Interviewer: A binder has to strip water from a protein surface and repay the cost, covering oily groups while leaving polar ones with partners. Here that surface belongs to a glutaredoxin from Chloroflexota, and the binder is a nanobody.

The target reads: MNARKQRIGAEEAWQMLSQAKEVYVVNGRKIQHWQPDETNKEAILAKAIGRSGNLRAPTIKIGDSYIVGFNEALYEEMM

The starting nanobody reads: QVQLVESGGGLVQAGGSLRLSCAASGRTSGILIMAWFRQAPGKEREFVAAVVGNVLTNYADSVKGRFTISRDNAKNTVFLQMNSLKPEDTAVYYCAAATRLSIVIGDGGFDYWGQGTQVTVSS

This is the structural model for those sequences.
């Protein structure tokens, strides 16, 4: 991915997310976690794709994991 | 700009423990991710651990259950507690920081790097 934000639809998002060992999706103060496979694809995408139909921002790949939807509220909770 | 300084490396016997520290200075309020990488002689630099914000931690499989990353926001410092050390953990350990909320892939999204601290684990 380049530094400029790109719109990533559900199909491309799944191709990305399914390559990871672990996917975390942040919703408000909740974090959900999966080891992606075909049985949980729909559940992951239901949380990872925003109302626009695109992968929620920001999405971070660290090691073998993706983190979707990191937000400032979660950061501030730890302060 | 951000400066990162690692400390706490050294020589330790297999099975032992070390605690690495990375102090951040400068414009630290923009740091969103802090991470540790390591590089053994003749090998590529590899991911070890990261803390995203102050909540999400992530580890390489080779260190899960043995290493713990933590962050002290009051001092802008990140730590790596390394337990049950093995000779294959021998490497120069680097602290890294990212200030952007875009997609970060591998070490390419980290804007700032420390000079590294040597960890040597003897059998």
């Amino acid at each position: 991915m380049n530094a400029r934000k790109q719109r990533i639809g559900a199909e491309e998002a799944w191709q990305m997310l399914s390559q990871a060992k672990e996917v975390y999706v942040v919703n408000g103060r909740k974090i959900q976690h999966w080891q992606p496979d075909e049985t949980n694809k729909e559940a992951i995408l239901a949380k990872a794709i925003g109302r626009s139909g695109n992968l929620r921002a920001p999405t971070i790949k660290i090691g073998d994991s993706y983190i979707v939807g990191f937000n400032e509220a979660l950061y501030e909770e730890m302060m | 700009q951000v400066q990162l300084v690692e400390s706490g490396g050294g020589l330790v016997q297999a099975g032992g423990s070390l605690r690495l520290s990375c102090a951040a200075s400068g414009r630290t309020s923009g740091i969103l991710i802090m991470a540790w990488f390591r590089q053994a002689p003749g090998k590529e630099r590899e991911f070890v651990a990261a803390v995203v914000g102050n909540v999400l931690t992530n580890y390489a499989d080779s260190v899960k259950g043995r290493f713990t990353i933590s962050r002290d926001n009051a001092k802008n410092t990140v730590f790596l507690q390394m337990n049950s050390l093995k000779p294959e953990d021998t490497a120069v350990y680097y602290c890294a920081a990212a200030t952007r909320l875009s997609i970060v892939i591998g070490d390419g999204g980290f804007d700032y790097w420390g000079q590294g601290t040597q960890v040597t684990v003897s059998s």

How should we read the results?

Designer: Every structure and binding outcome here is computed by a predictive model rather than measured. Numbering runs sequentially along each chain. Mutations are always in the nanobody, and the residues they contact belong to the target. Each candidate is compared with the parent sequence, the best design so far.

Interviewer: What do I31L and I33L in CDR1 do, with L56T in CDR2?

Designer: The starting design has no reliable pose, so the old contacts are unknown. This candidate is predicted to bind more weakly and is dropped. It has no dependable pose either, leaving the loss unexplained.

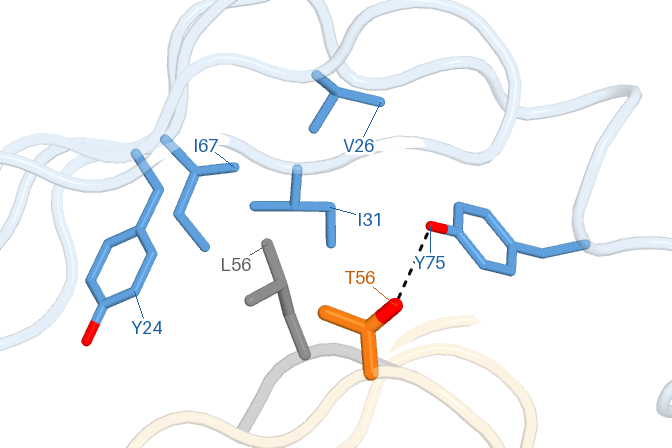
L56T is shown near target Y24, I31 and I67, with the old side chain gray, the new one orange and target residues blue. Each close-up shows one of several predicted models, with close polar atoms joined by dashes; the text goes by what most predictions agree on, which may be fewer bonds.

Interviewer: And A50G with V55I, both in CDR2?

Designer: Again, the old contacts are unknown. Predicted binding is about the same, and the parent sequence stays. Removing a methyl group here and adding one there leaves the pose unresolved.

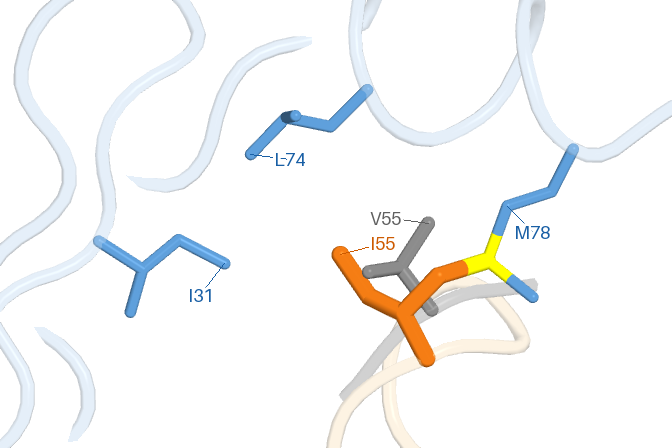
V55I is shown with target I31, L74 and M78.

Interviewer: What about N58L in CDR2, with I103L and V104R in CDR3?

Designer: None has a known partner beforehand. The candidate is predicted to bind more tightly and becomes the parent sequence. A credible pose appears: L58 nestles against target Y24, I62, S65 and I67, L103 meets I60, and R104 grazes T59. Leucine plausibly suits that largely nonpolar strand surface better than asparagine, though the three mutations share the credit.

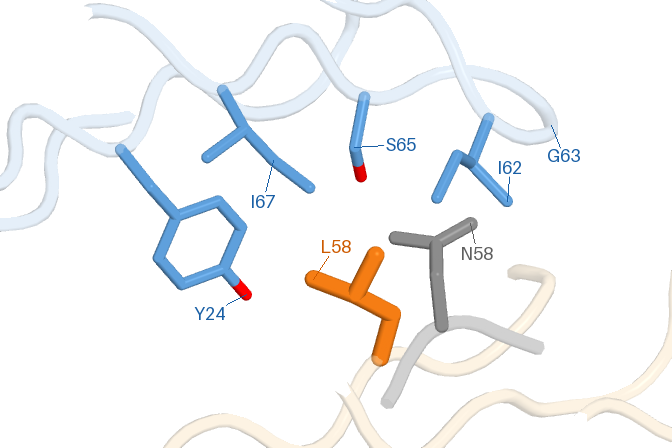
N58L is shown with target Y24, I62, S65 and I67.

Interviewer: V52 in CDR2 rests on target F70. What does V52M do?

Designer: Binding is predicted to hold about level, so valine stays. Methionine reaches target I67 as well as F70, and the pose shifts. Its flexibility may offset the extra contact.

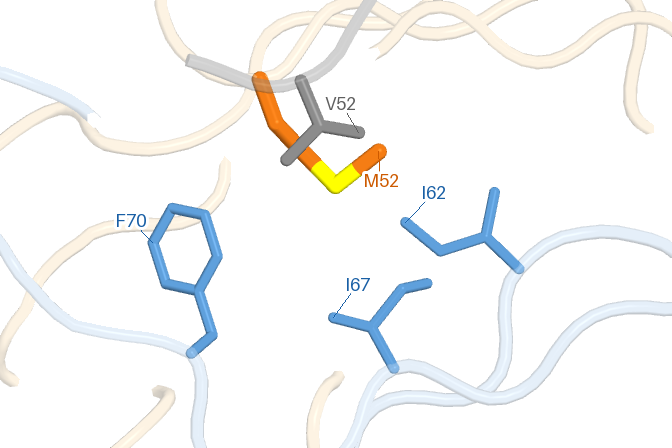
V52M is shown with target I62, I67 and F70.

Interviewer: In CDR1, S29 brushes target M79 and L32 lies against Y75. What of S29F with L32N?

Designer: The pair makes little predicted difference and is left behind. F29 finds no lasting partner, while N32 still lies against Y75, suggesting that this contact tolerates a polar side chain.

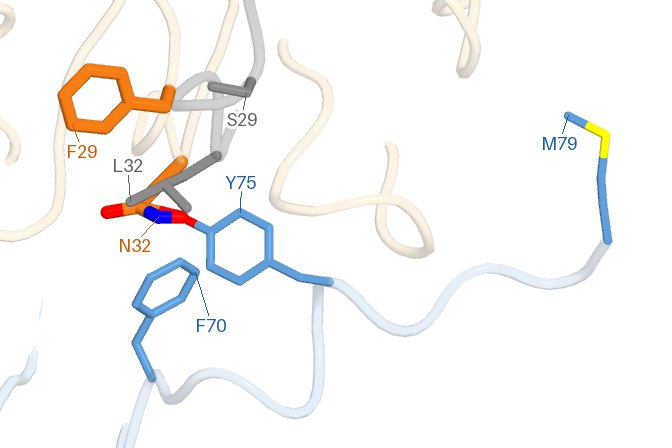
L32N and S29F are shown with target F70, Y75 and M79.

Interviewer: Take V52L with G106N and G108D. V52 touches target F70, while in CDR3, G106 has a backbone hydrogen bond with T59 and G108 skims I60 and K61.

Designer: Together they are predicted to boost binding, and all are carried forward. L52 spans target I62, I67 and F70. N106 and D108 make no stable contact, but nanobody I105 now meets target M16. Leucine may fill the hydrophobic patch better, or replacing the glycines may reshape CDR3.

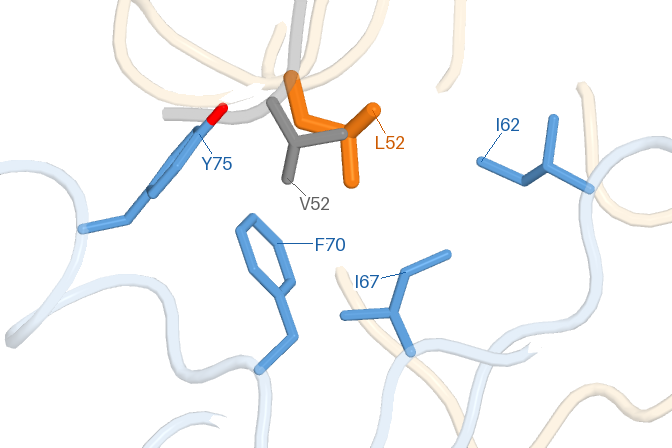
V52L is shown with target I62, I67, F70 and Y75.

Interviewer: How about I33S, L52S and L58F? All three old residues touch target I62, with L52 also on I67 and F70, and L58 on Y24 and I67.

Designer: This candidate is predicted to bind far more weakly and is rejected. No reliable pose remains. The serines probably strip away nonpolar contact, and phenylalanine may crowd its site.

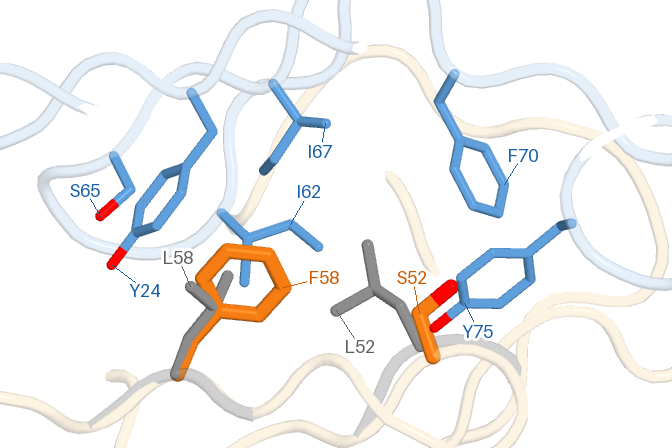
L58F and L52S, laid onto the parent's pose, are shown with target Y24, I62, I67 and F70.

Interviewer: G30 in CDR1 and G109 in CDR3 have no consistent target contact. What happens with G30P and G109D?

Designer: Tighter binding is predicted, making this the parent sequence. Neither new residue gains a steady partner, but nanobody L101 now lies against target I60. Glycine is very flexible, so replacing it may help hold the loops in a binding shape.

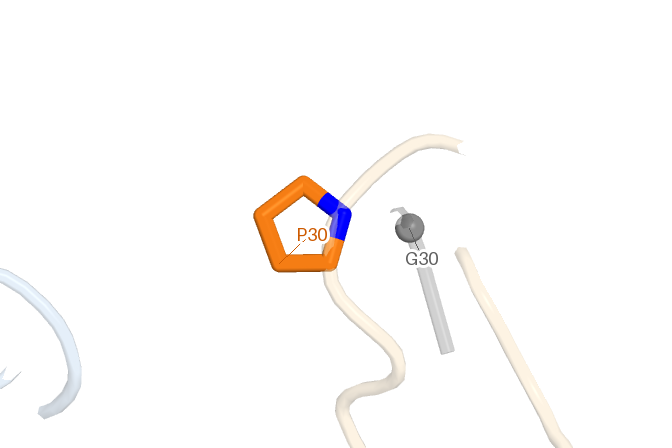
G30P is shown, with no target residue close enough to draw.

Interviewer: Consider G53N, L56Y and L103M. G53 lightly touches target F70 and Y75, L56 sits on Y24 and I67, and L103 on A57.

Designer: These are predicted to diminish binding sharply and are discarded. The pose becomes uncertain. Larger residues at 53 and 56 may not fit between CDR2 and the target, though no single mutation can be blamed.

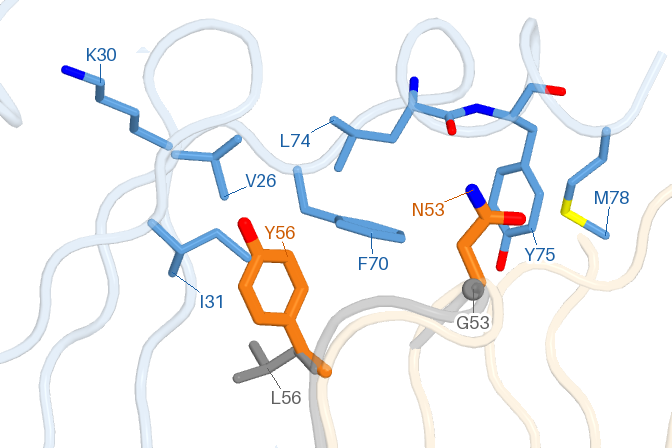
L56Y and G53N, laid onto the parent's pose, are shown with target V26, I31, F70, L74 and Y75.

Interviewer: And L52I, R104T and N106G? L52 covers target I62, I67 and F70, R104 grazes T59, and N106 has no regular partner.

Designer: The candidate is predicted to bind more weakly, so the parent stands. I52 and T104 keep those contacts, and G106 brushes K61. However, nanobody V55 loses target I31, and L58 loses I67. Isoleucine's branching near the backbone might nudge CDR2, or glycine might loosen CDR3.

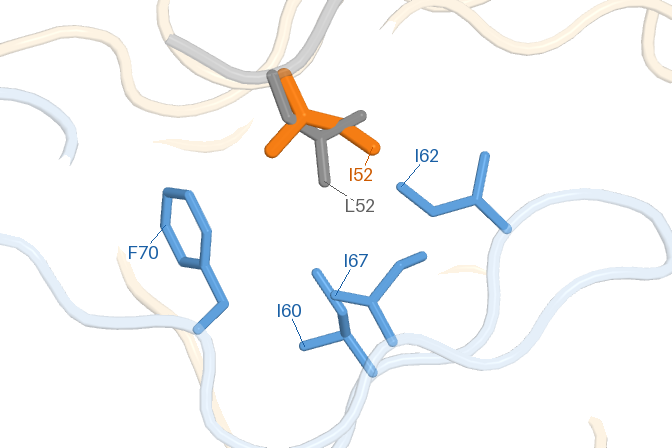
L52I is shown with target I60, I62, I67 and F70.

Interviewer: R100 in CDR3 makes no steady contact. What does R100Q change?

Designer: Predicted binding hardly moves, and arginine stays. Q100 is similarly unengaged. Nanobody R104 gains a backbone hydrogen bond with target T59, while L58 loses I67. The charge at 100 seems to matter little.

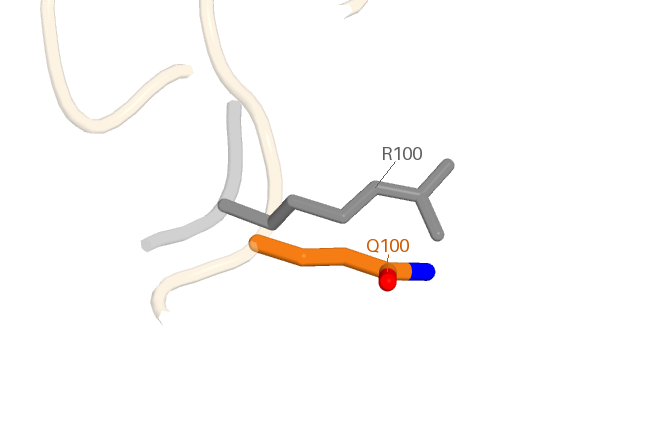
R100Q is shown, with no target residue close enough to draw.

Interviewer: What about N54I with T99Q? N54 in CDR2 lacks a stable partner, and T99 in CDR3 just reaches target E72.

Designer: The pair is predicted to diminish binding and is not kept. I54 only skims target M78, and Q99 has no lasting contact. The backbone of nanobody I31 gains a hydrogen bond to Y75, but V55 loses the target's I31. Asparagine may support a CDR2 turn that isoleucine suits poorly.

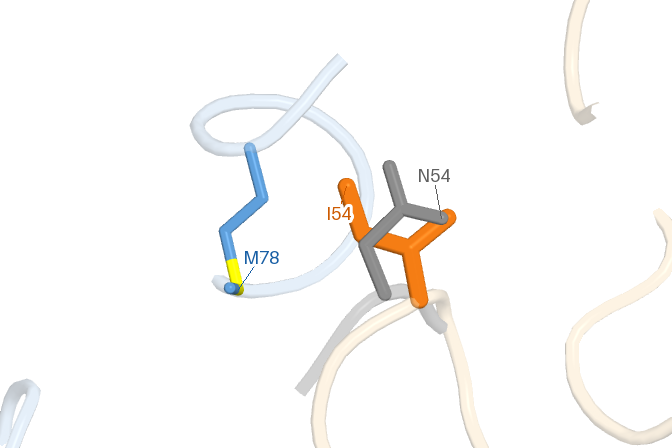
N54I is shown with target M78.

Interviewer: A98, at the base of CDR3, has no consistent target contact. How does A98L fare?

Designer: It is predicted to bind more tightly and becomes the parent sequence. L98 has no steady contact either, but its loop's contacts change. L103 gains a backbone hydrogen bond with target T59, and R104 hydrogen-bonds to the K5 backbone and lies against I8, while L101 releases P58 and I60. Leucine probably braces the loop from within.

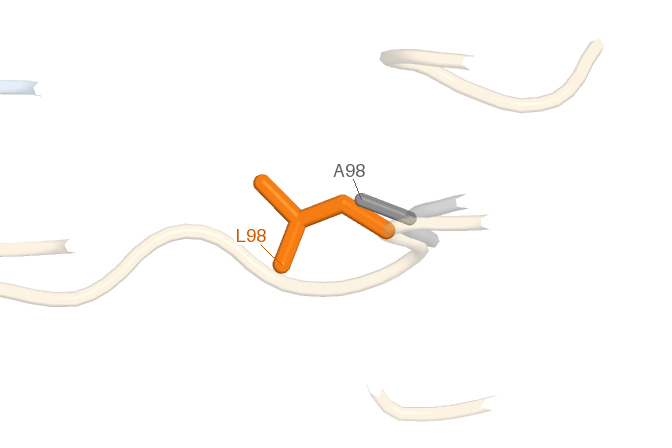
A98L is shown, with no target residue close enough to draw.

Interviewer: P30 now rests on target M79, and R104 lies along K5 and I8 with that hydrogen bond. What of P30G with R104V?

Designer: Much weaker binding is predicted, so both are rejected. G30 lets go of M79, and V104 only brushes I8 and T59, although nanobody L101 gains target P58 and L103 gains A57. Valine lacks arginine's reach and side-chain hydrogen bonding, and glycine may slacken CDR1.

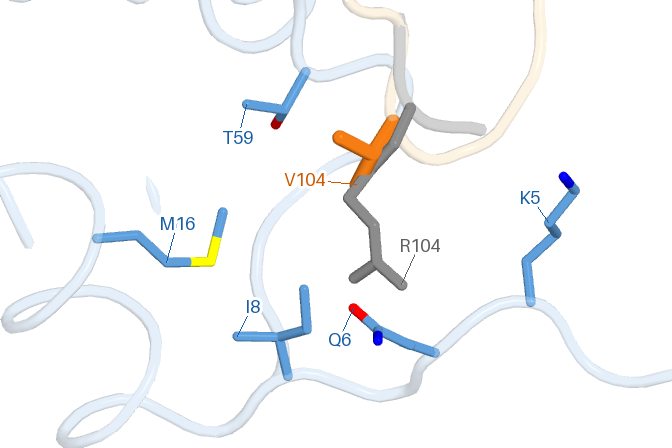
R104V is shown with target K5, Q6, I8 and T59.

Interviewer: And S102P with L103Y? S102 grazes target P58, while L103 touches Q6 and pairs backbones with T59.

Designer: This candidate is predicted to bind more weakly and is set aside. P102 still grazes P58. Y103 keeps the T59 bond, touches A57 and hydrogen-bonds to the Q6 backbone, and nanobody V55 gains target F70. But R104 loses its bond to K5, so the ring or the proline may displace that arginine.

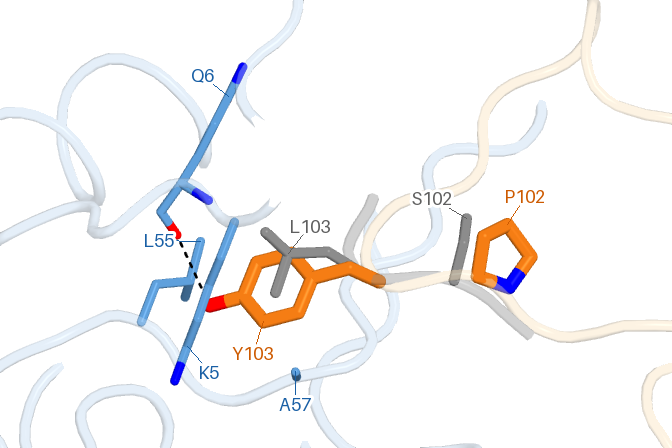
L103Y and S102P are shown with target K5, Q6, L55 and A57.

Interviewer: A50 is in slight contact with target I62, and N54 with M78. What do A50K and N54Q do?

Designer: They are predicted to diminish binding greatly, and the parent stays. The nanobody adopts a different pose, with K50 against target Y75 and M79 and hydrogen-bonded to the Y75 backbone, while Q54 has no steady partner. A long, charged lysine probably cannot fit beside nonpolar I62.

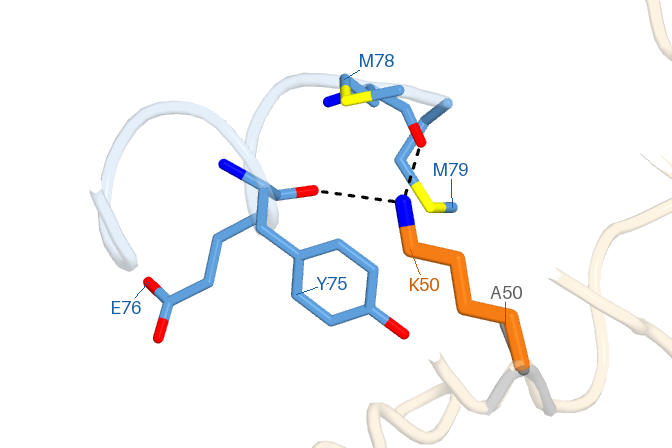
A50K is shown with target Y75, E76, M78 and M79, the old binder laid onto the new pose.

Interviewer: How about I33F, L56W and F110I? I33 and CDR3's F110 both press on target I62, and L56 on Y24 and I67.

Designer: The candidate is predicted to bind far more weakly and is dropped. Its pose is unreliable. All three remain hydrophobic, so shape is the likely problem: the new rings may crowd the interface, while isoleucine at 110 may leave a gap.

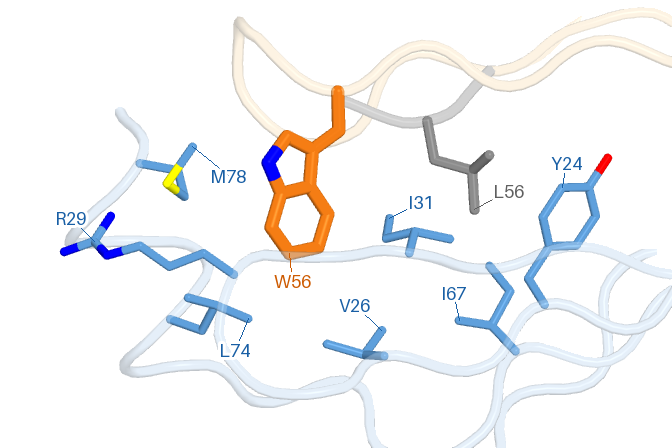
L56W is shown with target Y24, V26, I31 and I67.

Interviewer: What about I31T, L58V and L103A? Nanobody I31 has no steady partner, L58 covers target Y24, I62, S65 and I67, and L103 touches Q6 and bonds with T59.

Designer: Binding is predicted to stay about the same, so the parent is retained. T31 brushes target Y75, V58 keeps only Y24, and A103 preserves the T59 backbone bond. Nanobody A50 settles against target I62, perhaps compensating. Neither leucine appears indispensable.

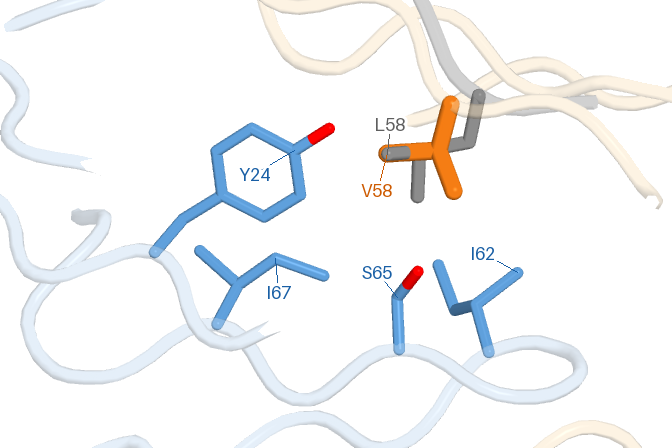
L58V is shown with target Y24, I62, S65 and I67.

Interviewer: Which design comes out best overall?

Designer: The one carrying G30P, V52L, N58L, A98L, I103L, V104R, G106N, G108D and G109D. It has a confident modelled interface and is predicted to bind far more tightly than the start.

Its sequence is: QVQLVESGGGLVQAGGSLRLSCAASGRTSPILIMAWFRQAPGKEREFVAAVLGNVLTLYADSVKGRFTISRDNAKNTVFLQMNSLKPEDTAVYYCAALTRLSLRINDDDFDYWGQGTQVTVSS

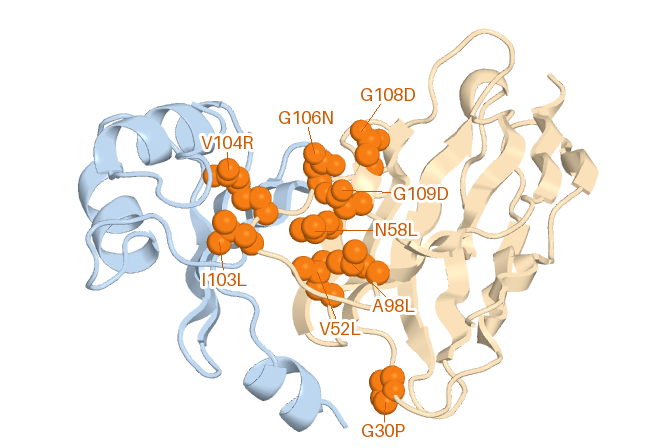
The final complex is shown with the target pale blue, the binder pale orange and side chains that differ from the start as orange spheres.

Interviewer: So what does this target want from a binder?

Designer: The predictions favor well-fitted nonpolar side chains over target Y24, I62, I67 and F70, supplied by nanobody I33, F47, L52, L56, L58, L101 and F110. Nanobody P30, L32 and V55 cover target M79, Y75 and L74, respectively.

They also favor CDR3 pairing its backbone with target T59 and K61 through positions 103, 105 and 107, with arginine at 104 reaching K5 and I8. Leucine at 98 and fewer loop glycines seem to help indirectly. Framework D61 and K64 add salt bridges to target K21 and E22.

The predictions argue against large rings at nanobody position 56, lysine at 50, serines at 33 and 52, and short side chains at 104. Those warnings are inferences, since each comes from candidates with several mutations.